# Side-chain fit between a minibinder and a benzoate catabolism regulator

The target was a bacterial transcriptional regulator of anaerobic benzoate catabolism, possibly represented by a single domain.

Target sequence: MAPIDDFPIRLGRILRKARTSKGLSQEKLAELAGLHRTYIGMVERGEKNISLINYVRISLALDTPPQEFIAELYNNASTTTHIT

The site was mostly helical. It included the target's hydrophobic and aromatic residues F7, L52, I53, Y55, V56, P66, I70, L73 and Y74, along with the polar or charged D5, R10, N49, Q67 and E68.

The starting minibinder had 93 residues: SKEQEKKDAKLIKEAMELFKDLGDEVSKKFLEFLDAVKKGDLEGSKKAADEFISAMFKAIIEKGKFDSTTIRIVMSLLRMFVRSVKKVAAANQ

Co-folded model of the target and the binder:
């Protein structure tokens, strides 16, 4: 599937902001989530379509219910990627 | 697009079958979201989406339901939800 929508990029940015706001390195978040540091980096940059289970692991490692990050994608009226 | 509408209808049908396993509350919240989107109610759509997504994740986690079919359906639903709320928001501008 060609990635026409920016879902992985926008979600990755939200997860990165949450991690940095809690003072965690990518390596520490990976440790807490039971994932590899490289995977965390790819997800945060939008280079990887995150699986549901890994998303839940990351969300819980960030001590944040997983629904909250998804809600950020639609609770902001943003000047988003309405690009021609 | 009509193609996207067909994909969404198929996804909704698959999702309703999944929700039978997750519980009546998940099904009810899903239908409430669809109704709010149909009405073009932006704040209602956001609230209903929050409540449904919370109920769905809670049920999936509690039941340990992470098989490949559930993963596919849930990730597709999340994309559809974001798209649907953004469409309602655009229409309200």
């Amino acid at each position: 599937m060609a990635p026409i929508d920016d879902f992985p990029i926008r979600l990755g940015r939200i997860l990165r902001k949450a991690r940095t706001s809690k003072g965690l390195s990518q390596e520490k978040l990976a440790e807490l989530a039971g994932l590899h540091r490289t995977y965390i980096g790819m997800v945060e940059r939008g280079e990887k379509n995150i699986s549901l289970i890994n998303y839940v692991r990351i969300s819980l490692a960030l001590d944040t219910p997983p629904q909250e990050f998804i809600a950020e994608l639609y609770n902001n009226a943003s000047t988003t990627t309405h690009i021609t | 697009s009509k193609e996207q509408e067909k994909k969404d209808a198929k996804l909704i049908k698959e999702a309703m079958e999944l929700f039978k396993d997750l519980g009546d509350e998940v099904s009810k919240k899903f239908l409430e979201f669809l109704d709010a989107v149909k009405k073009g109610d932006l704040e209602g759509s956001k609230k209903a989406a929050d409540e449904f997504i919370s109920a769905m994740f809670k049920a999936i986690i509690e039941k340990g339901k992470f098989d490949s079919t559930t993963i596919r359906i849930v990730m597709s639903l999340l994309r559809m939800f974001v798209r649907s709320v953004k469409k309602v928001a655009a229409a309200n501008q």

All structures and binding effects described here were predicted by computation, and none was measured in a laboratory. Each variant was made from the best design so far and ranked against it, beginning with a design that had no reliable modelled position on the target.

## The binder's helix 4 and the loop before it

In this binder, F to L at position 66, in the loop between helices 3 and 4, was predicted to reduce binding. The swap replaced an aromatic ring with a smaller aliphatic group. Neither design could be placed reliably on the target, so contacts could not explain the loss. F66 was retained.

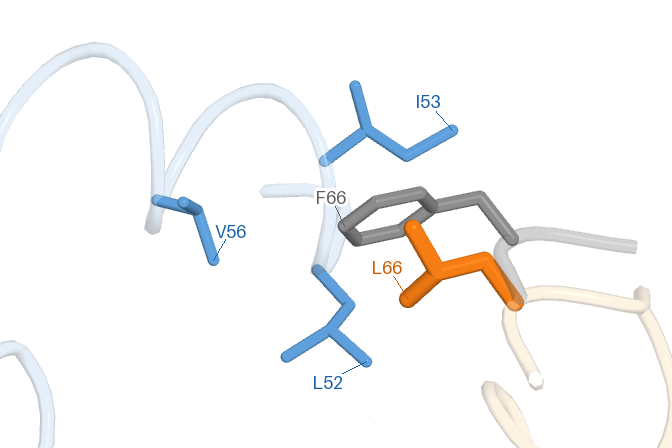
F to L at binder position 66 is shown near target L52, I53 and V56, with the old side chain gray, the new one orange and target residues blue. Here and below, any dashes link polar atoms that lie close in one sampled model; the text counts only contacts that most of the models share.

There was reason to expect that V to A at position 74, in helix 4, would make binding weaker. Alanine suits a helix but offers less nonpolar surface than valine, which may have mattered, although there was again no dependable complex to inspect. The starting design remained the best so far.

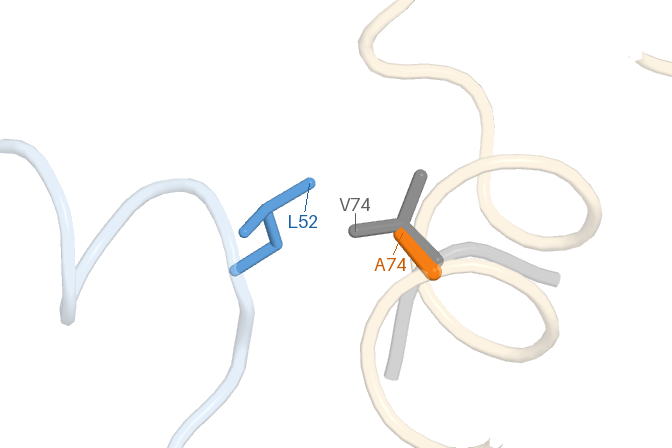
V to A at binder position 74 is shown with target L52.

F to V at position 81, also in helix 4, was a predicted gain for binding. The binder now took up a well-defined position, with V81 resting against target Y74. A plausible reading was that phenylalanine had been too bulky to let the helix settle, whereas valine supplied a hydrophobic surface that fitted. The swap was carried forward.

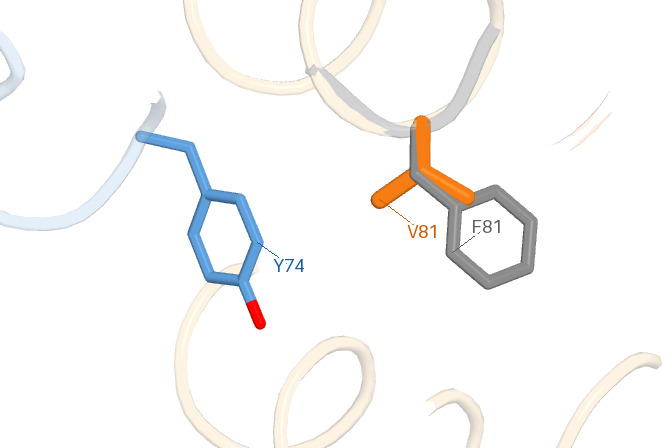
F to V at binder position 81 is shown with target Y74.

## The contact faces of helices 3 and 4

For the binder in complex with the target, I to A at position 60, in helix 3, was modelled as a strongly affinity-reducing change. I60 had lain against target L52, and with alanine the complex was no longer well defined. A lone methyl group probably could not reach the leucine. I60 stayed.

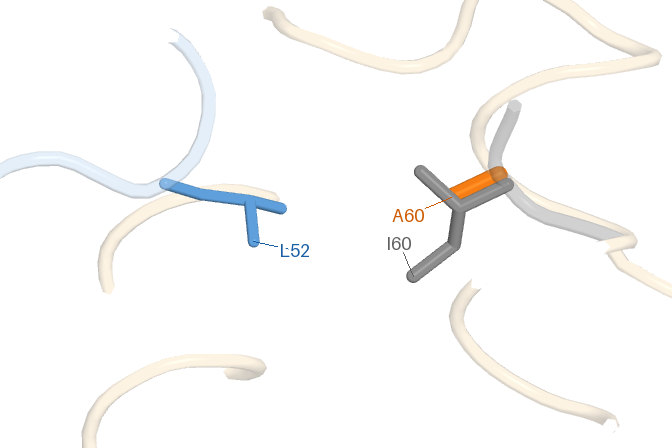
I to A at binder position 60 is shown with target L52.

Much weaker binding was computed for R to G at position 79, in helix 4. The arginine had formed a salt bridge with target D5, leaned on F7 and hydrogen-bonded to N49. The glycine variant had no reliable placement. Removing the side chain eliminated those interactions and may also have loosened the helix, since glycine makes a backbone more flexible. R79 was kept.

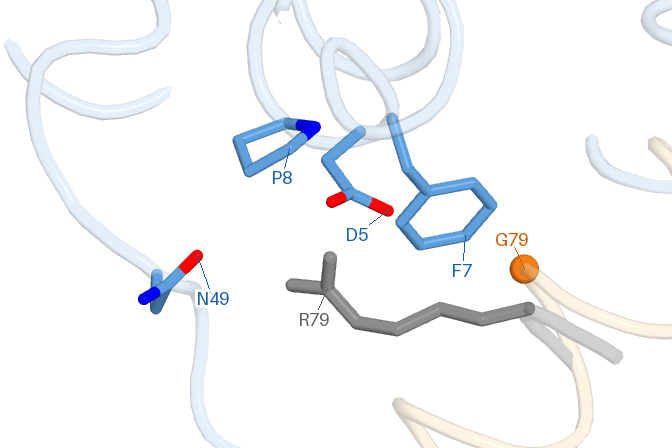
R to G at binder position 79 is shown with target D5, F7, P8 and N49.

In this binder, V to L at position 82, in helix 4, sharply reduced predicted binding. V82 had fitted against target L73, but with leucine the binder's position became uncertain. Both residues are hydrophobic, so shape was the likely cause: the longer leucine may have found too little room. The swap was dropped.

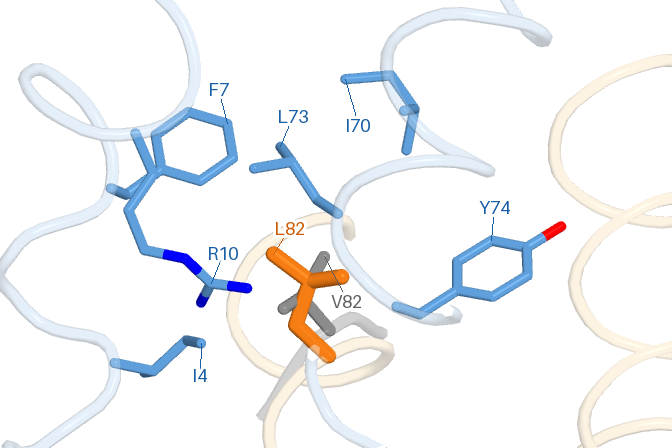
V to L at binder position 82 is shown with target residues including F7, I70, L73 and Y74.

There was reason to expect that F to Y at position 57, in helix 3, would make binding far weaker. F57 had nestled among target L52, Y55, V56, P66 and Q67, and no dependable complex emerged with tyrosine. The added hydroxyl may have crowded this largely nonpolar pocket or been buried without a hydrogen-bond partner. F57 remained.

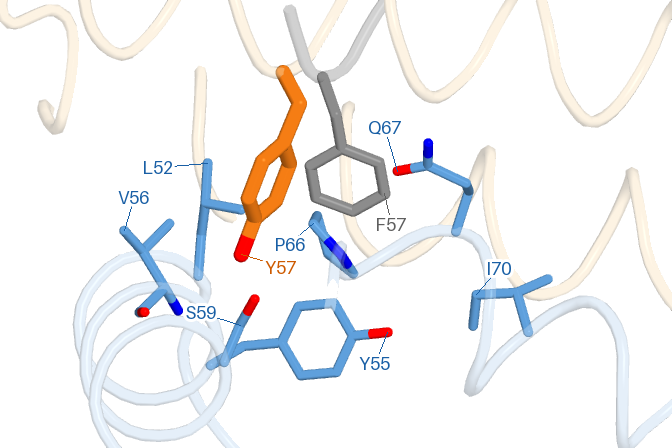
F to Y at binder position 57 is shown with target residues including L52, Y55, V56, P66 and Q67.

## Along the target helix from P66 to Y74

D to H at position 50, in helix 3, was a large predicted gain for binding. D50 had hydrogen-bonded to target Y74. H50 lay against target Q67 and E68, hydrogen-bonded to E68 and made a backbone hydrogen bond with Y74. Binder K46 also gained a backbone hydrogen bond with Y74. The swap probably helped both by removing a negative charge near E68 and by adding a ring that could pack while remaining polar. This variant became the best design so far.

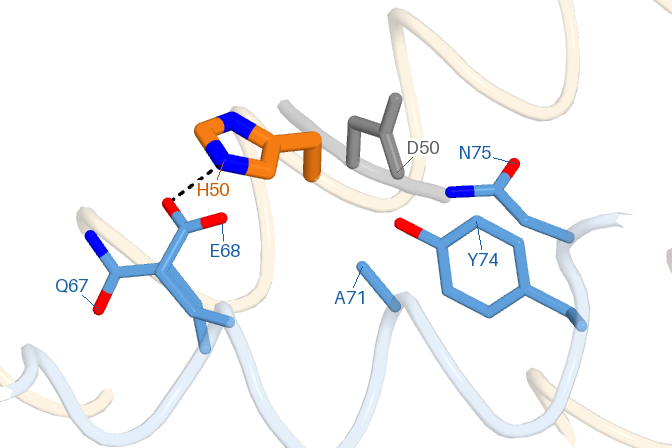
D to H at binder position 50 is shown with target Q67, E68, A71, Y74 and N75.

For the bound minibinder, F to Y at position 57 with L to S at position 78, in helices 3 and 4 respectively, was predicted to lower affinity greatly. Y57 kept contact with target L52, Y55 and P66 and added Q67 and I70, but lost V56. S78 touched target I70, as leucine had. Binder I53 and V81 gained contact with target Y74, while K46 lost its hold on that residue and H50 lost its hydrogen bond to E68.

Placing hydroxyl groups against nonpolar surface was probably costly. Tyrosine had already fared badly alone, so the serine's share could not be judged. Neither swap was kept.

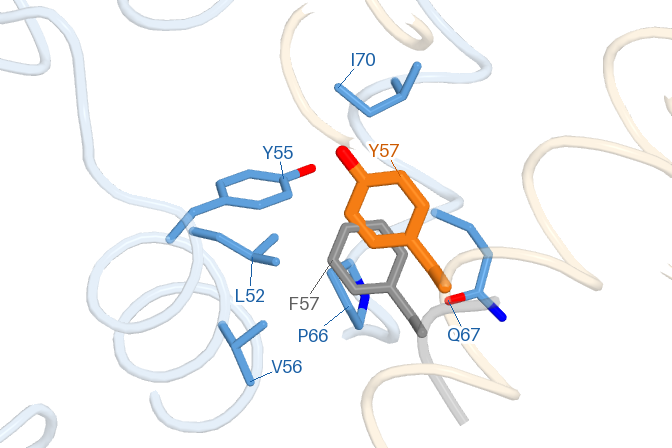
F to Y at binder position 57 is shown with target L52, Y55, V56, P66, Q67 and I70.

Tighter binding was computed for I to L at position 53 together with S to G at position 54, both in helix 3. Binder I53 had touched target Q67 and I70, whereas L53 kept only I70. S54 had rested against Q67 and hydrogen-bonded to it, while G54 merely grazed it. Elsewhere, F57 exchanged target L52 for Q67, V81 gained contact with Y74, and K46 lost its backbone hydrogen bond.

The direct contacts did not explain the improvement. Less bulk near Q67 may have let the helices seat more comfortably, but neither swap could be credited alone. Both were carried forward.

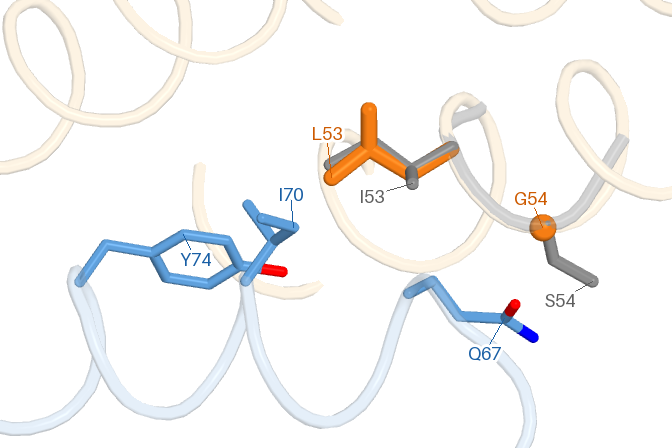
I to L at binder position 53 and S to G at position 54 are shown with target Q67, I70 and Y74.

## The hydrophobic surface around target V56, F7 and L73

In this binder, F to Q at position 57 greatly reduced predicted binding. The ring on helix 3 had met target Y55, V56, P66 and Q67, and the glutamine variant could not be placed with confidence. A flexible polar amide was presumably a poor substitute for a flat nonpolar surface. Together with the tyrosine result, this suggested a pocket particular about both shape and polarity. F57 was retained.

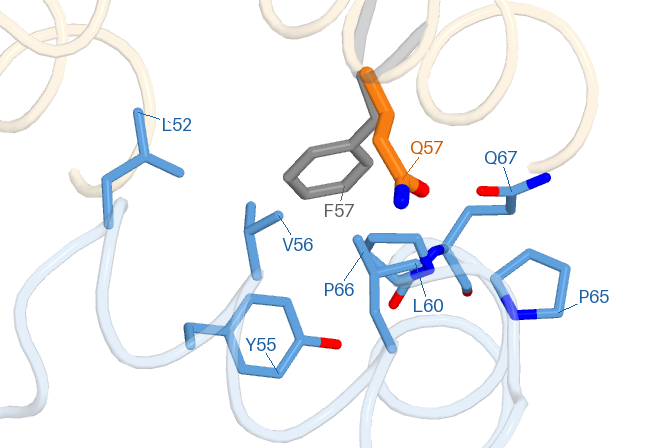
F to Q at binder position 57 is overlaid on the earlier design's pose, near target Y55, V56, P66 and Q67.

There was reason to expect much weaker binding from I to S at position 61, in helix 3, combined with L to Y at position 78, in helix 4. I61 had covered target V56, and L78 had lain against F7 and I70. The variant had no trustworthy binding geometry. Serine may have offered too little hydrophobic surface and tyrosine too much bulk, but their effects could not be separated. Both were discarded.

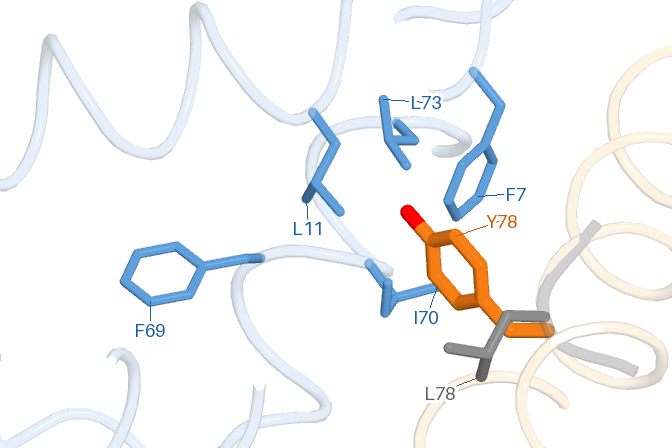
L to Y at binder position 78 is overlaid on the earlier design's pose, near target F7, L11, F69, I70 and L73.

V to K at position 81 with V to N at position 82, both in helix 4, was a large predicted loss for binding. The valines had contacted target Y74 and L73 respectively. K81 found no consistent partner, and N82 only brushed Y74. The binder shifted, bringing T70 onto target L52 and I71 and M75 onto F7, while K46 and A49 left Y74 and H50 lost its backbone hydrogen bond there. The pair of polar side chains apparently could not hold this end of the interface in place. Both valines stayed.

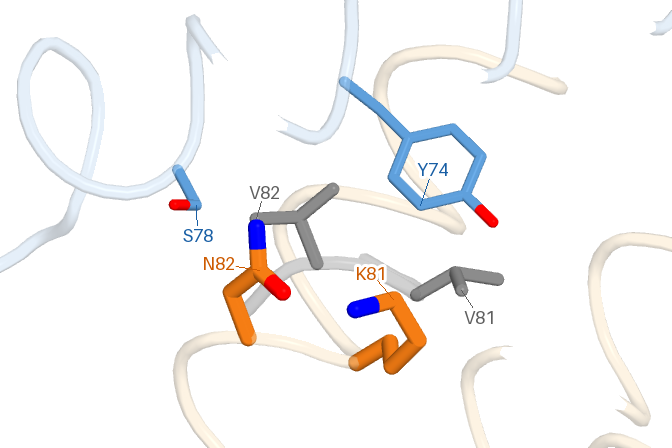
V to K at binder position 81 and V to N at position 82 are shown with target Y74 and S78, the old binder overlaid on the new pose.

## The flanks at target L52 and Y74

For the binder in complex with the target, I to V at position 60 was modelled as roughly affinity-neutral. The shorter side chain on helix 3 only skimmed target L52, but F57 regained contact with that leucine and may have compensated. Set beside the earlier alanine result, this suggested that the position tolerated modest trimming provided a branched hydrophobic group remained. The best design so far kept I60.

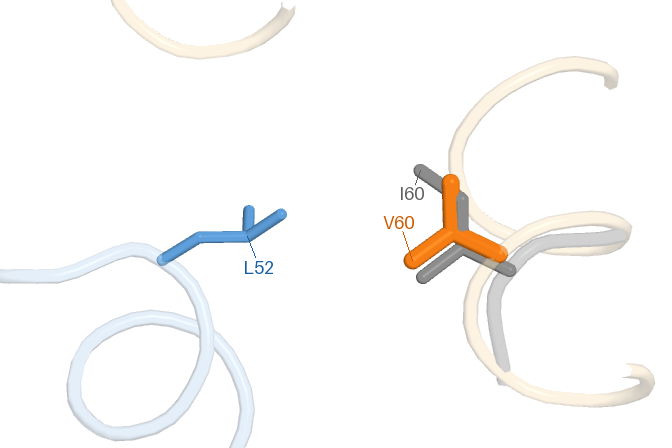
I to V at binder position 60 is shown with target L52.

Far weaker binding was computed for T to I at position 70 with V to Y at position 85, toward opposite ends of helix 4. Binder T70 had grazed target L52, and its replacement made no lasting contact. Y85 kept valine's contact with target Y74 and also reached A77. Binder F33 and S45 engaged Y74 too, the latter with a hydrogen bond. However, H50 lost its contact with Q67 and its backbone hydrogen bond with Y74, and I60 left L52.

The new contacts seemed to come at the expense of more useful ones, though neither swap was tested alone. The pair was rejected.

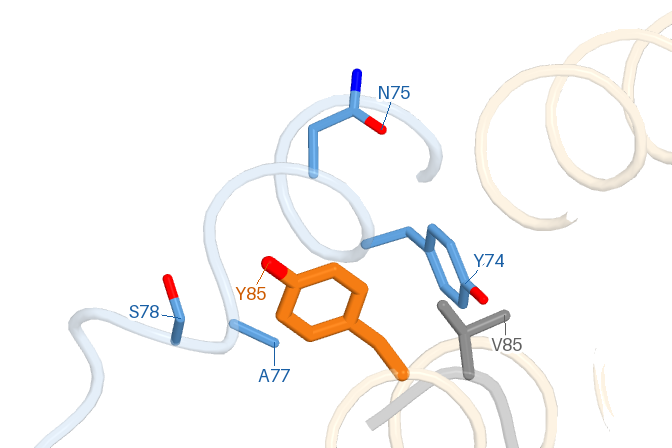
V to Y at binder position 85 is shown with target Y74, N75, A77 and S78.

## Around target I70 and E68

In this binder, L to F at position 78, in helix 4, was predicted to reduce binding. F78 preserved leucine's contacts with target F7 and I70 and added L52 and Y55, so lost contacts did not account for the result. The larger, rigid ring may have fitted less comfortably despite touching more of the target. L78 was kept.

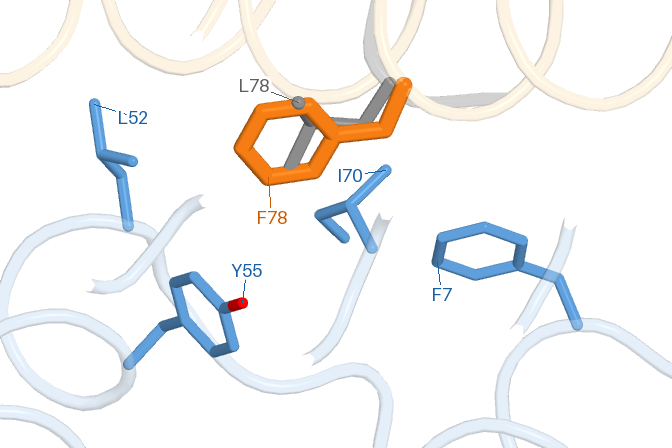
L to F at binder position 78 is shown with target F7, L52, Y55 and I70.

There was reason to expect that H to Y at position 50, in helix 3, would make binding neither appreciably stronger nor weaker. Y50 reproduced histidine's packing against target Q67 and E68, its hydrogen bond to E68 and its backbone hydrogen bond with Y74. It also reached A71, and binder K46 recovered its backbone hydrogen bond with Y74, without evident benefit. Either polar aromatic ring appeared to serve where aspartate had done poorly. H50 stayed.

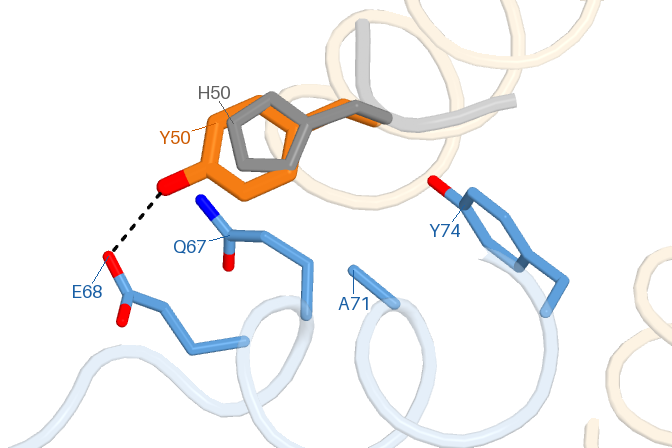
H to Y at binder position 50 is shown with target Q67, E68, A71 and Y74.

## The interface as a whole

The best design overall carried D to H at position 50, I to L at position 53, S to G at position 54 and F to V at position 81. It was predicted to bind far better than the start, through a confidently modelled interface.

Final sequence: SKEQEKKDAKLIKEAMELFKDLGDEVSKKFLEFLDAVKKGDLEGSKKAAHEFLGAMFKAIIEKGKFDSTTIRIVMSLLRMVVRSVKKVAAANQ

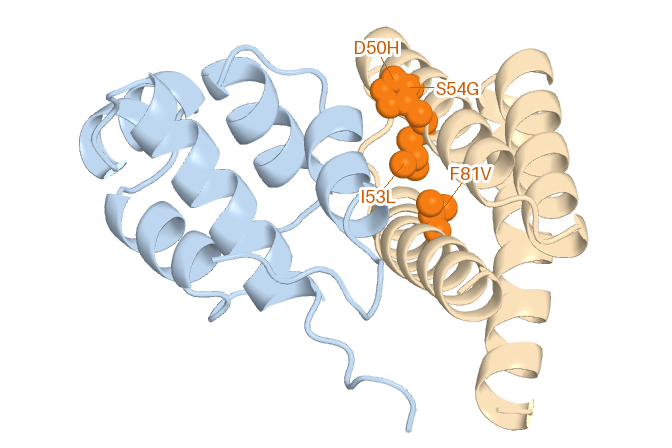
The final complex is shown with the target pale blue, the binder pale orange and the side chains that differ from the start as orange spheres.

The predictions favored a closely fitted hydrophobic face on helices 3 and 4. At its center, phenylalanine at binder position 57 met target Y55, V56, P66 and Q67, and leucine at 78 met F7 and I70. On one flank, target L52 was best served by isoleucine or valine at 60, valine at 74 and phenylalanine at 66, which also covered target I53 and V56. On the other, compact valines at 81 and 82 suited target Y74 and L73.

Among polar groups, the predictions favored arginine at 79, facing target D5, F7 and N49, and a hydrogen-bonding ring, histidine or tyrosine, at 50 beside Q67 and E68. Leucine at 53 and glycine at 54 were favored as a pair.

They disfavored aspartate at 50, polar groups at 57, a polar pair at 81 and 82, and loss of side-chain surface through alanine at 60 or 74, leucine at 66 or glycine at 79. They also disfavored extra bulk at 78, 81 and 82, where matching the available space appeared to matter more than adding hydrophobic surface.